Substitutions in a nanobody against a four-helix bundle

An arginine projected from one helix of the target, a four-helix bundle protein from the PVC group of bacteria, and offered its positive charge to the nanobody's CDR3 loop. Around it lay hydrophobic patches on the helices and a loop near the target's N-terminus. All structures and binding effects described here were computed, and none has been tested experimentally.

Target sequence: MPENSKKYDLEERTFEFARDVRVFVRKLKKDIPNIEDSKQLVRASGSVGANYIEANEALSKKDFIMRIKICRKEAKESVFWLKLISAEDDSSLEKERQRLLQEGI

Starting nanobody sequence: EVKLVESGGGLVQPGGSLRLSCAASGSISSFAAIGWYRQTPGKQRDLVADILNNGGTFYGDSVKGRFTISRDNTKNTVYLQMNSLKPEDTAVYYCYGAFLFDSDYWGQGTQVTVSS

Co-folded model of the target and the binder:
Amino acid sequence: MPENSKKYDLEERTFEFARDVRVFVRKLKKDIPNIEDSKQLVRASGSVGANYIEANEALSKKDFIMRIKICRKEAKESVFWLKLISAEDDSSLEKERQRLLQEGI
Amino acid sequence: EVKLVESGGGLVQPGGSLRLSCAASGSISSFAAIGWYRQTPGKQRDLVADILNNGGTFYGDSVKGRFTISRDNTKNTVYLQMNSLKPEDTAVYYCYGAFLFDSDYWGQGTQVTVSS
Repeated sequence: MPENSKKYDLEERTFEFARDVRVFVRKLKKDIPNIEDSKQLVRASGSVGANYIEANEALSKKDFIMRIKICRKEAKESVFWLKLISAEDDSSLEKERQRLLQEGI
Repeated sequence: EVKLVESGGGLVQPGGSLRLSCAASGSISSFAAIGWYRQTPGKQRDLVADILNNGGTFYGDSVKGRFTISRDNTKNTVYLQMNSLKPEDTAVYYCYGAFLFDSDYWGQGTQVTVSS
């Protein structure tokens, strides 16, 4: 059962985070704050996975750790933008926002 | 919260072997890297070995070829097999985990003493 498989591939997990952010953003009301905050969220959430791919190519432990710290910075930034975004009174979209918040922390 | 608990340290003669275990309270599949550092008094913690989420490994130069890191994801445990131990391996060994979305975590340490 693919849905029951234990997820332990962080490259896949970071890709799924970025993908799910993009799905979430497409459902948002497009007011000015949500538009601007969504641009930042899409960029930061993609950067988590992109930097993690680079971390996995590191030639030294020091370089690996440096890249992981960048991933953390981008994840914290993603959380910041998610906190600012309004899902208004859409309970299903608000649940997805909370799920994404939990994944990014 | 995440806790890392080391076990398997002790006193061993030169040339002997020990196996260290590090049990994590959460899933080790969430760590970007998990493994061991060691510290002698007055010195910085040095990398001994770690294993990356993707299975890659890093070893310190002084232990390469003698120590082997492995993991069991179903037991949330990482192992350090230490063979051909030398007095220079005497140190406190700390389990270390780096999360992708959180800070680094350290265990409390286990003493390994290699002495005649």

Residues are numbered sequentially along each chain, with no antibody numbering scheme. The arginine was the target's Arg72. The nanobody's CDR1 reached toward the target's Tyr8 and Arg13, while CDR2 covered its Lys61 and Phe64. Each round altered the current lead, initially the starting nanobody.

Round 1 tried L52W in CDR2, where leucine rested on the target's Phe64. Versus the current lead, the variant was predicted to bind worse. Tryptophan still touched Phe64, but the nanobody's Phe58 lost its own contact with that ring, suggesting that the larger side chain crowded its neighbor.

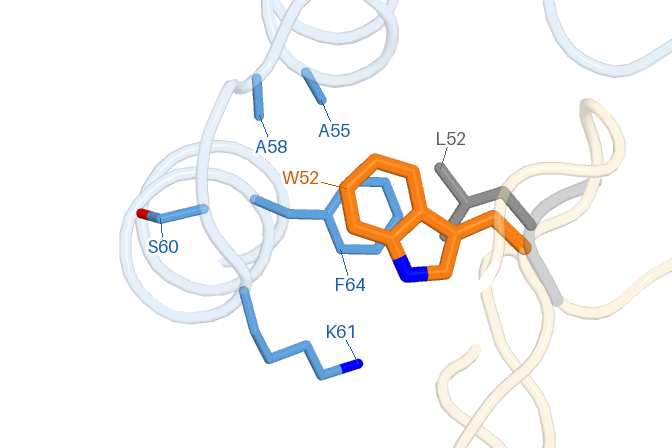
L52W beside the target's Lys61 and Phe64, with the old side chain gray, the new one orange and target residues blue. These views use one predicted model apiece and draw its polar contacts as dashes; the discussion ignores those that don't recur across predictions.

Round 2 combined A32F in CDR1 with F58M in CDR2. The alanine had touched the target's Ile68, and the phenylalanine its Ser60, Lys61 and Phe64. The pair was flagged as probably far looser than the current lead. No reliable binding position emerged. Either added bulk at 32 or the lost ring at 58 could have been responsible.

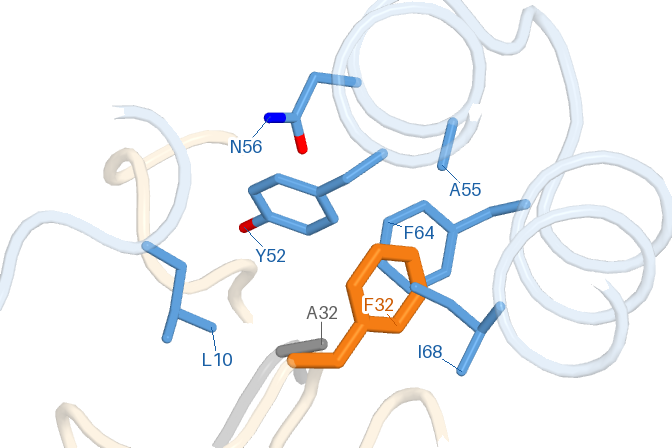
A32F, laid onto the earlier design's pose, near the target's Tyr52, Phe64 and Ile68.

Round 3 made F101T and D104T in CDR3. Phe101 had lain against the target's Val48, Ala75 and Gly104, and Asp104 had formed a salt bridge with its Arg72. Judged against the current lead, the pair conferred greatly diminished predicted binding. The complex could not be modeled with confidence. Threonine supplies neither a broad hydrophobic face nor a charge, and either loss might have mattered.

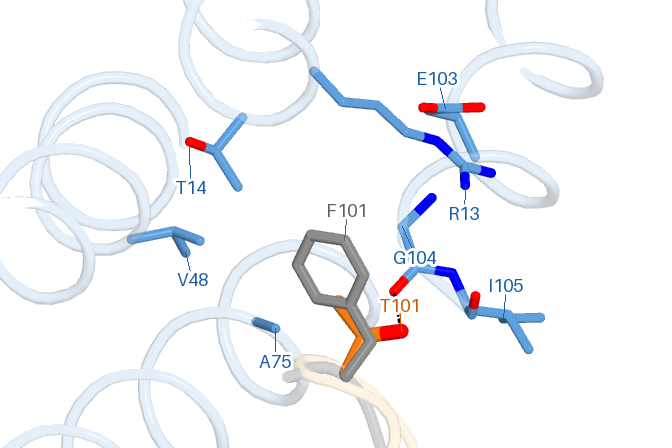
F101T among the target's Val48, Ala75, Gly104 and Ile105.

Round 4 tested D104S alone, again replacing the salt-bridge partner of the target's Arg72. The variant's modeled grip was far looser than before. Serine made no lasting target contact. The nanobody's Asn54 and Leu100 picked up contacts elsewhere, but these apparently could not make up for the lost charge pair.

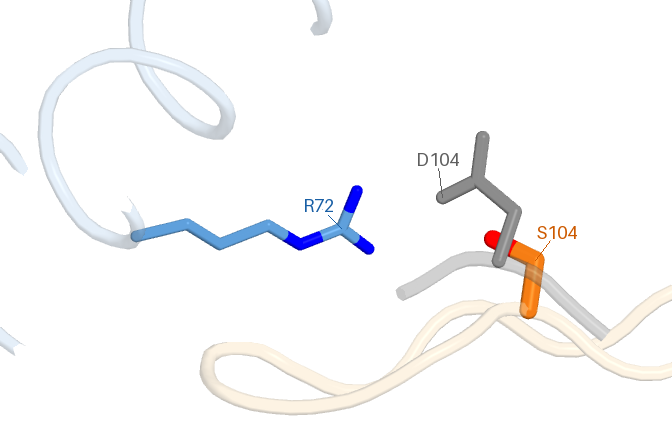
D104S next to the target's Arg72.

Round 5 introduced L100Y in CDR3, where leucine nestled against the target's Tyr52 and Cys71. The variant was expected to bind far worse than the current lead. Its placement on the target was uncertain, possibly because a long, rigid ring with a polar tip did not fit a space suited to an aliphatic side chain.

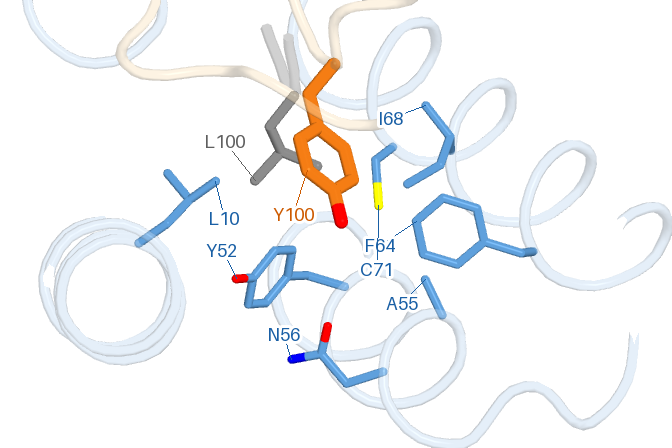
L100Y near the target's Leu10, Tyr52, Ile68 and Cys71.

Round 6 brought together S29A in CDR1 with F99H and L100I in CDR3. Ser29 had touched the target's Tyr8, the backbone of Phe99 had hydrogen-bonded to Arg72, and Leu100 had met Tyr52 and Cys71. This set was flagged as probably tighter than the current lead, and it was carried forward. Ala29 now touched the target's Lys6, His99 kept the backbone bond, and Ile100 contacted Leu10 and Tyr52. The loop's hydrogen bonds also shifted: the backbone of the nanobody's Asp102 switched from the target's Arg72 to Lys76, and that of Ser103 engaged Arg72. A better-seated CDR3 was plausible, but no single substitution could be credited.

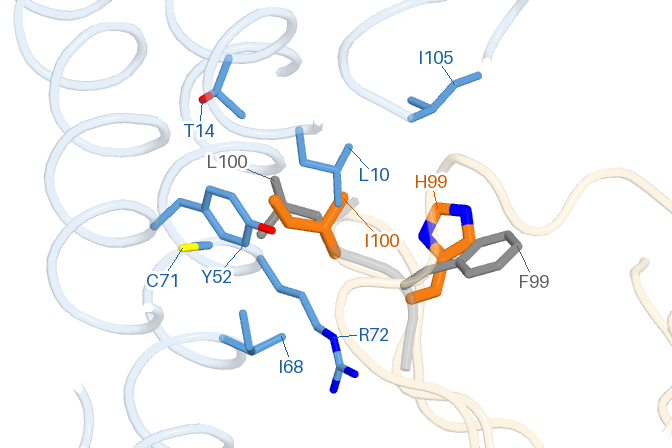
L100I and F99H with the target's Leu10, Tyr52, Cys71 and Arg72.

Round 7 paired the reversion A29S with F101Y. Ala29 had touched the target's Lys6, while Phe101 had contacted Ala75, Gly104 and Ile105 and made a backbone bond to Lys76. Judged against the current lead, the pair conferred improved predicted binding, and both were kept. Ser29 returned to the target's Tyr8 and hydrogen-bonded to Arg13. Tyr101 preserved the ring's packing and added a hydrogen bond to the target's Glu103. Each new hydroxyl had found a partner, so either might have helped.

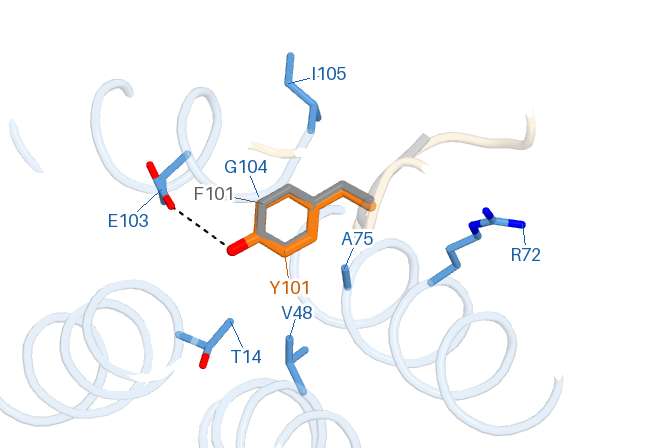
F101Y beside the target's Ala75, Glu103, Gly104 and Ile105.

Round 8 combined I28K in CDR1 with Y101F and D104H. Ile28 had only grazed the target's Tyr8, Tyr101 had filled the patch by Ala75 and bonded to Glu103, and Asp104 had paired with Arg72. The variant's computed grip was far looser than before, and no dependable arrangement was found. Losing the salt bridge was a likely contributor, given round 4, although the other substitutions may have added to the damage.

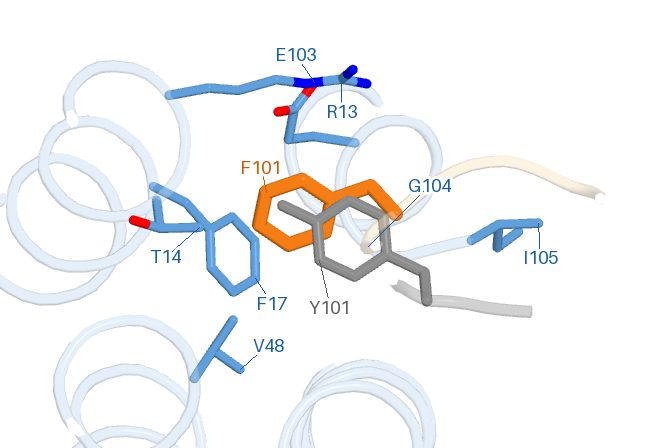
Y101F near the target's Val48, Glu103, Gly104 and Ile105.

Round 9 made H99D and S103I, at CDR3 positions whose backbones both hydrogen-bonded to the target's Arg72. Versus the current lead, the variant was predicted to bind far worse. Asp99 kept its bond, but Ile103 only brushed Arg72, and CDR1 lost hydrogen bonds to the target's Arg13. The branched isoleucine may have disturbed the loop. Whatever the cause, an extra acid near Arg72 did not guarantee a benefit.

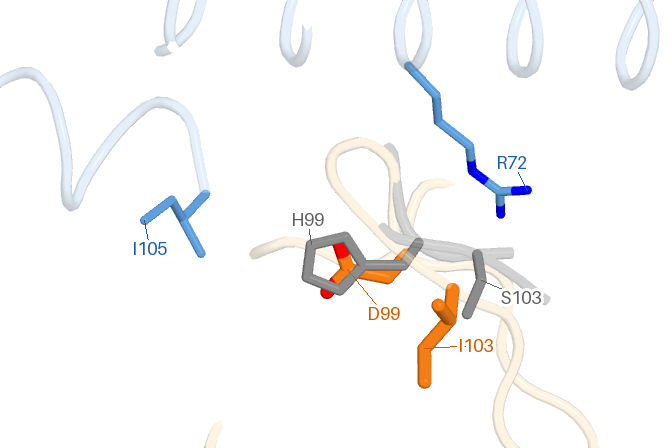
H99D and S103I with the target's Arg72 and Ile105.

Round 10 tested Y101F alone, removing the hydroxyl that bonded to the target's Glu103. It was flagged as probably looser than the current lead. Phenylalanine still touched the target's Ala75, Gly104 and Ile105, so the missing hydrogen bond was the simplest explanation. This also suggested that tyrosine had contributed to the gain in round 7.

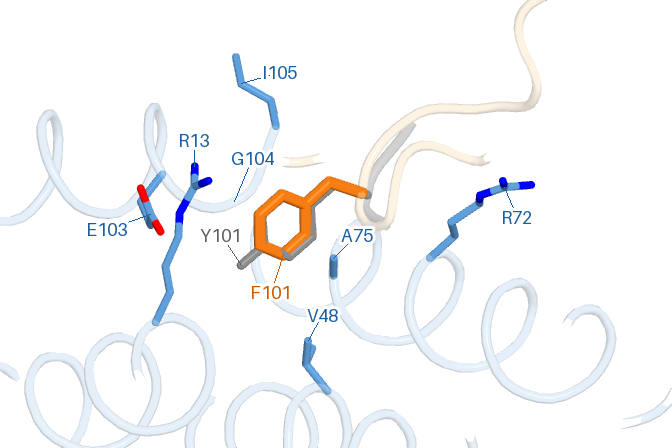
Y101F with the target's Ala75, Glu103, Gly104 and Ile105.

Round 11 tried S103G, where serine bonded to the target's Arg72 through its backbone. Judged against the current lead, glycine conferred improved binding in the model, and the variant became the current lead. The backbone bond survived, and the nanobody's Tyr101 gained contact with the target's Val48. Glycine permits backbone angles that other residues disfavor, which may have let the loop settle more closely.

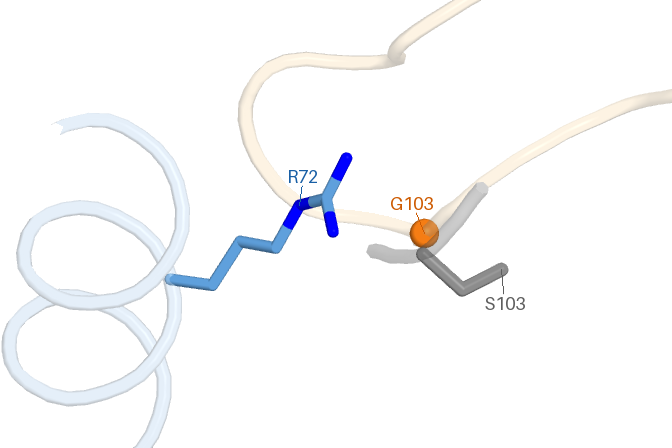
S103G beside the target's Arg72.

Round 12 grouped I28L, S29G and Y101F. Ile28 had lightly touched the target's Tyr8, Ser29 had engaged Tyr8 and Arg13, and Tyr101 had spanned Val48, Ala75 and Glu103 through Ile105. The variant's predicted grip was far looser than before. Leu28 had no stable contact, Gly29 merely skimmed the target's Leu10, and Phe101 retained only Val48 and Ala75. The nanobody's framework residues Asn73 and Asn76 also let go of the target's Tyr8. Two separate parts of the interface seemed to have weakened together.

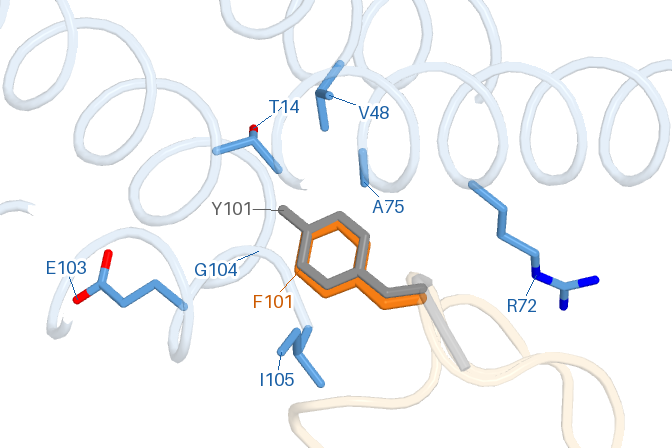
Y101F among the target's Val48, Ala75, Glu103 and Ile105.

Round 13 introduced G103E, replacing the glycine whose backbone bonded to the target's Arg72. The variant was expected to bind far worse than the current lead. It yielded no trustworthy complex, even though glutamate might seem a natural partner for arginine. Considered with the serine and isoleucine variants, this suggested that compactness mattered more here than charge.

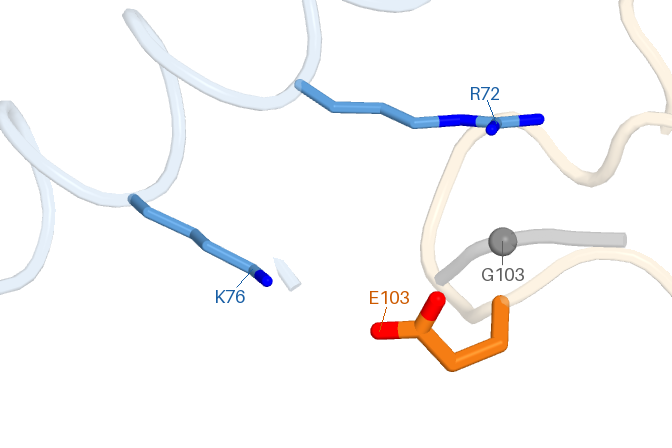
G103E, laid onto the earlier design's pose, near the target's Arg72 and Lys76.

Round 14 made A98L and H99G in CDR3. Ala98 had been in marginal contact with the target's Ile65 and Arg72, and His99 had made a backbone bond to Arg72. The pair was flagged as probably far looser than the current lead. Leu98 reached the target's Phe64, Ile65 and Ile68, and Gly99 kept the bond. However, the nanobody's Ser30, Ala33 and Asn53 lost interactions with Arg13, Phe64 and Tyr8, respectively. The new packing may have come at the cost of displacing the other loops.

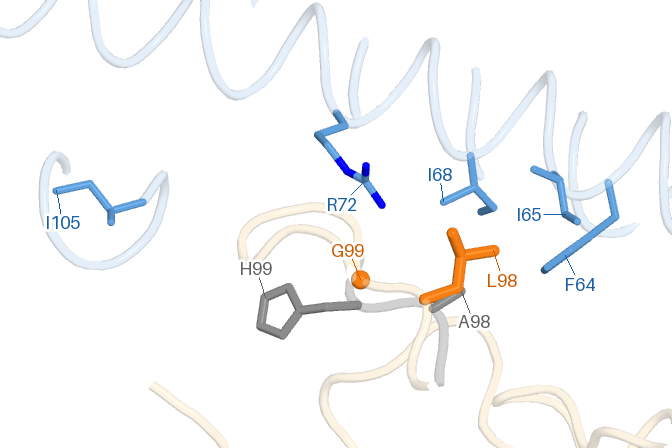
A98L and H99G near the target's Phe64, Ile65, Ile68 and Arg72.

Round 15 altered CDR1 with S27F, S29D and A33L. Ser27 had grazed the target's Tyr8, Ser29 had engaged Tyr8 and Arg13, and Ala33 had touched Phe64. Judged against the current lead, the set conferred diminished predicted binding. Phe27 found no steady partner, Asp29 formed a salt bridge with the target's Arg13, and Leu33 reached Lys61 as well as Phe64. Meanwhile, the nanobody's Phe58 lost Phe64 and its Asn76 lost a hydrogen bond to Tyr8. These losses may have outweighed the additions.

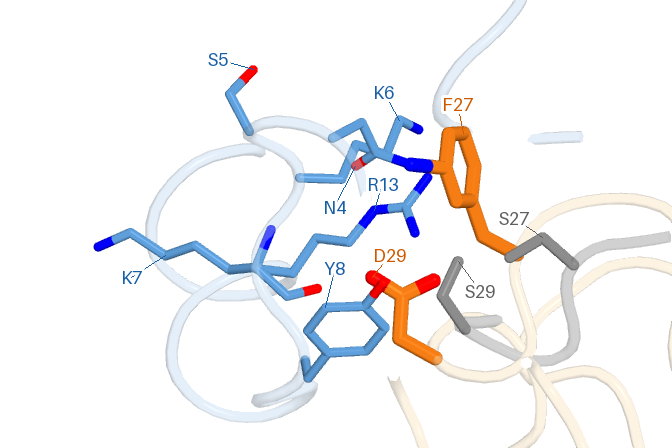
S29D and S27F near the target's Lys6, Tyr8 and Arg13.

Round 16 tried L52K at the leucine resting on the target's Phe64. The variant's modeled grip was far looser than before, with no convincing placement on the target. Burying a charged amine in this hydrophobic contact would probably have been costly.

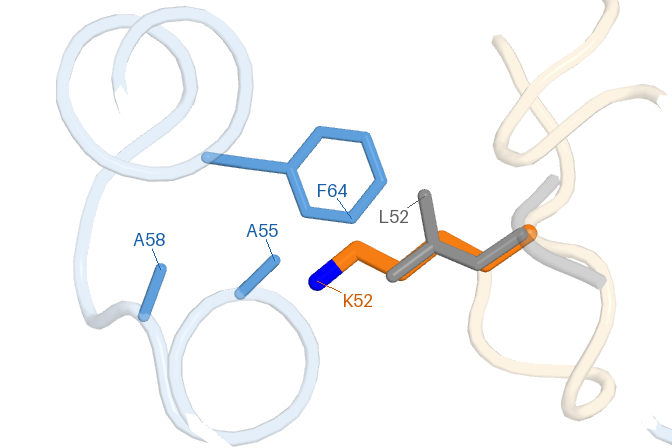
L52K by the target's Ala55, Ala58 and Phe64.

Round 17 paired L52Y with I100L. Leu52 had contacted the target's Phe64, and Ile100 its Leu10 and Tyr52. Versus the current lead, the variant was predicted to bind far worse. The nanobody's new tyrosine still touched Phe64, and Leu100 added the target's Cys71. However, the nanobody's Phe58 lost Ser60 and Lys61, and its Asn53 lost a bond to Tyr8. As in round 1, a larger ring at 52 may have disturbed CDR2, although its effect could not be separated from that of I100L.

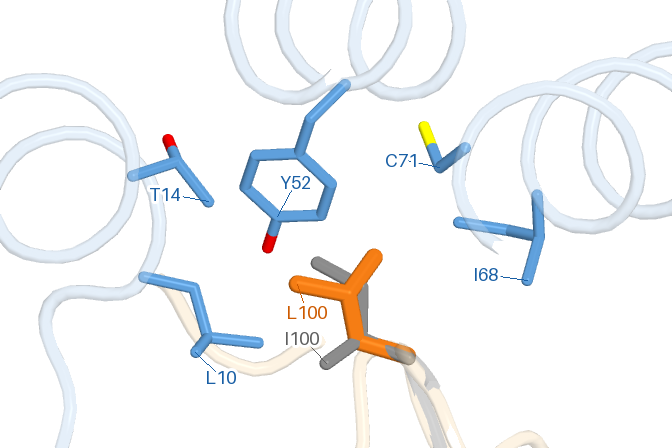
I100L among the target's Leu10, Tyr52, Ile68 and Cys71.

The best design came from round 11 and differed from the start by F99H, L100I, F101Y and S103G, all in CDR3. It had a confidently modeled interface and was predicted to bind far better than the starting nanobody.

Final nanobody sequence: EVKLVESGGGLVQPGGSLRLSCAASGSISSFAAIGWYRQTPGKQRDLVADILNNGGTFYGDSVKGRFTISRDNTKNTVYLQMNSLKPEDTAVYYCYGAHIYDGDYWGQGTQVTVSS

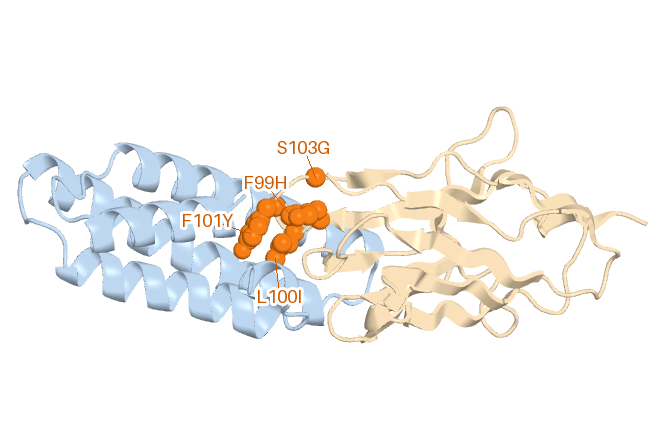
The whole final complex, with the target pale blue, the nanobody pale orange and side chains that differ from the start as orange spheres.

Against this target, the predictions favored a CDR3 that held Arg72 through a salt bridge from Asp104 and backbone hydrogen bonds from positions 99 and 103, with glycine the best residue tried at 103. They favored an aliphatic residue at 100, against the target's Leu10 and Tyr52, and tyrosine at 101, with its ring by Val48 and Ala75 and its hydroxyl toward Glu103. His99 and Ile100 arrived together, so their individual value remained uncertain.

Elsewhere, the preferred design kept Leu52 and Phe58 on the target's Phe64, Asp50 paired with Lys61, serines at 29 and 30 bonded to Arg13, and asparagines at 53, 73 and 76 engaging Tyr8. The predictions argued against removing the charge at nanobody position 104, putting a large side chain at 103 or tyrosine at 100, and placing a large ring or a positive charge at 52. They also disfavored new contacts that came at the expense of established ones.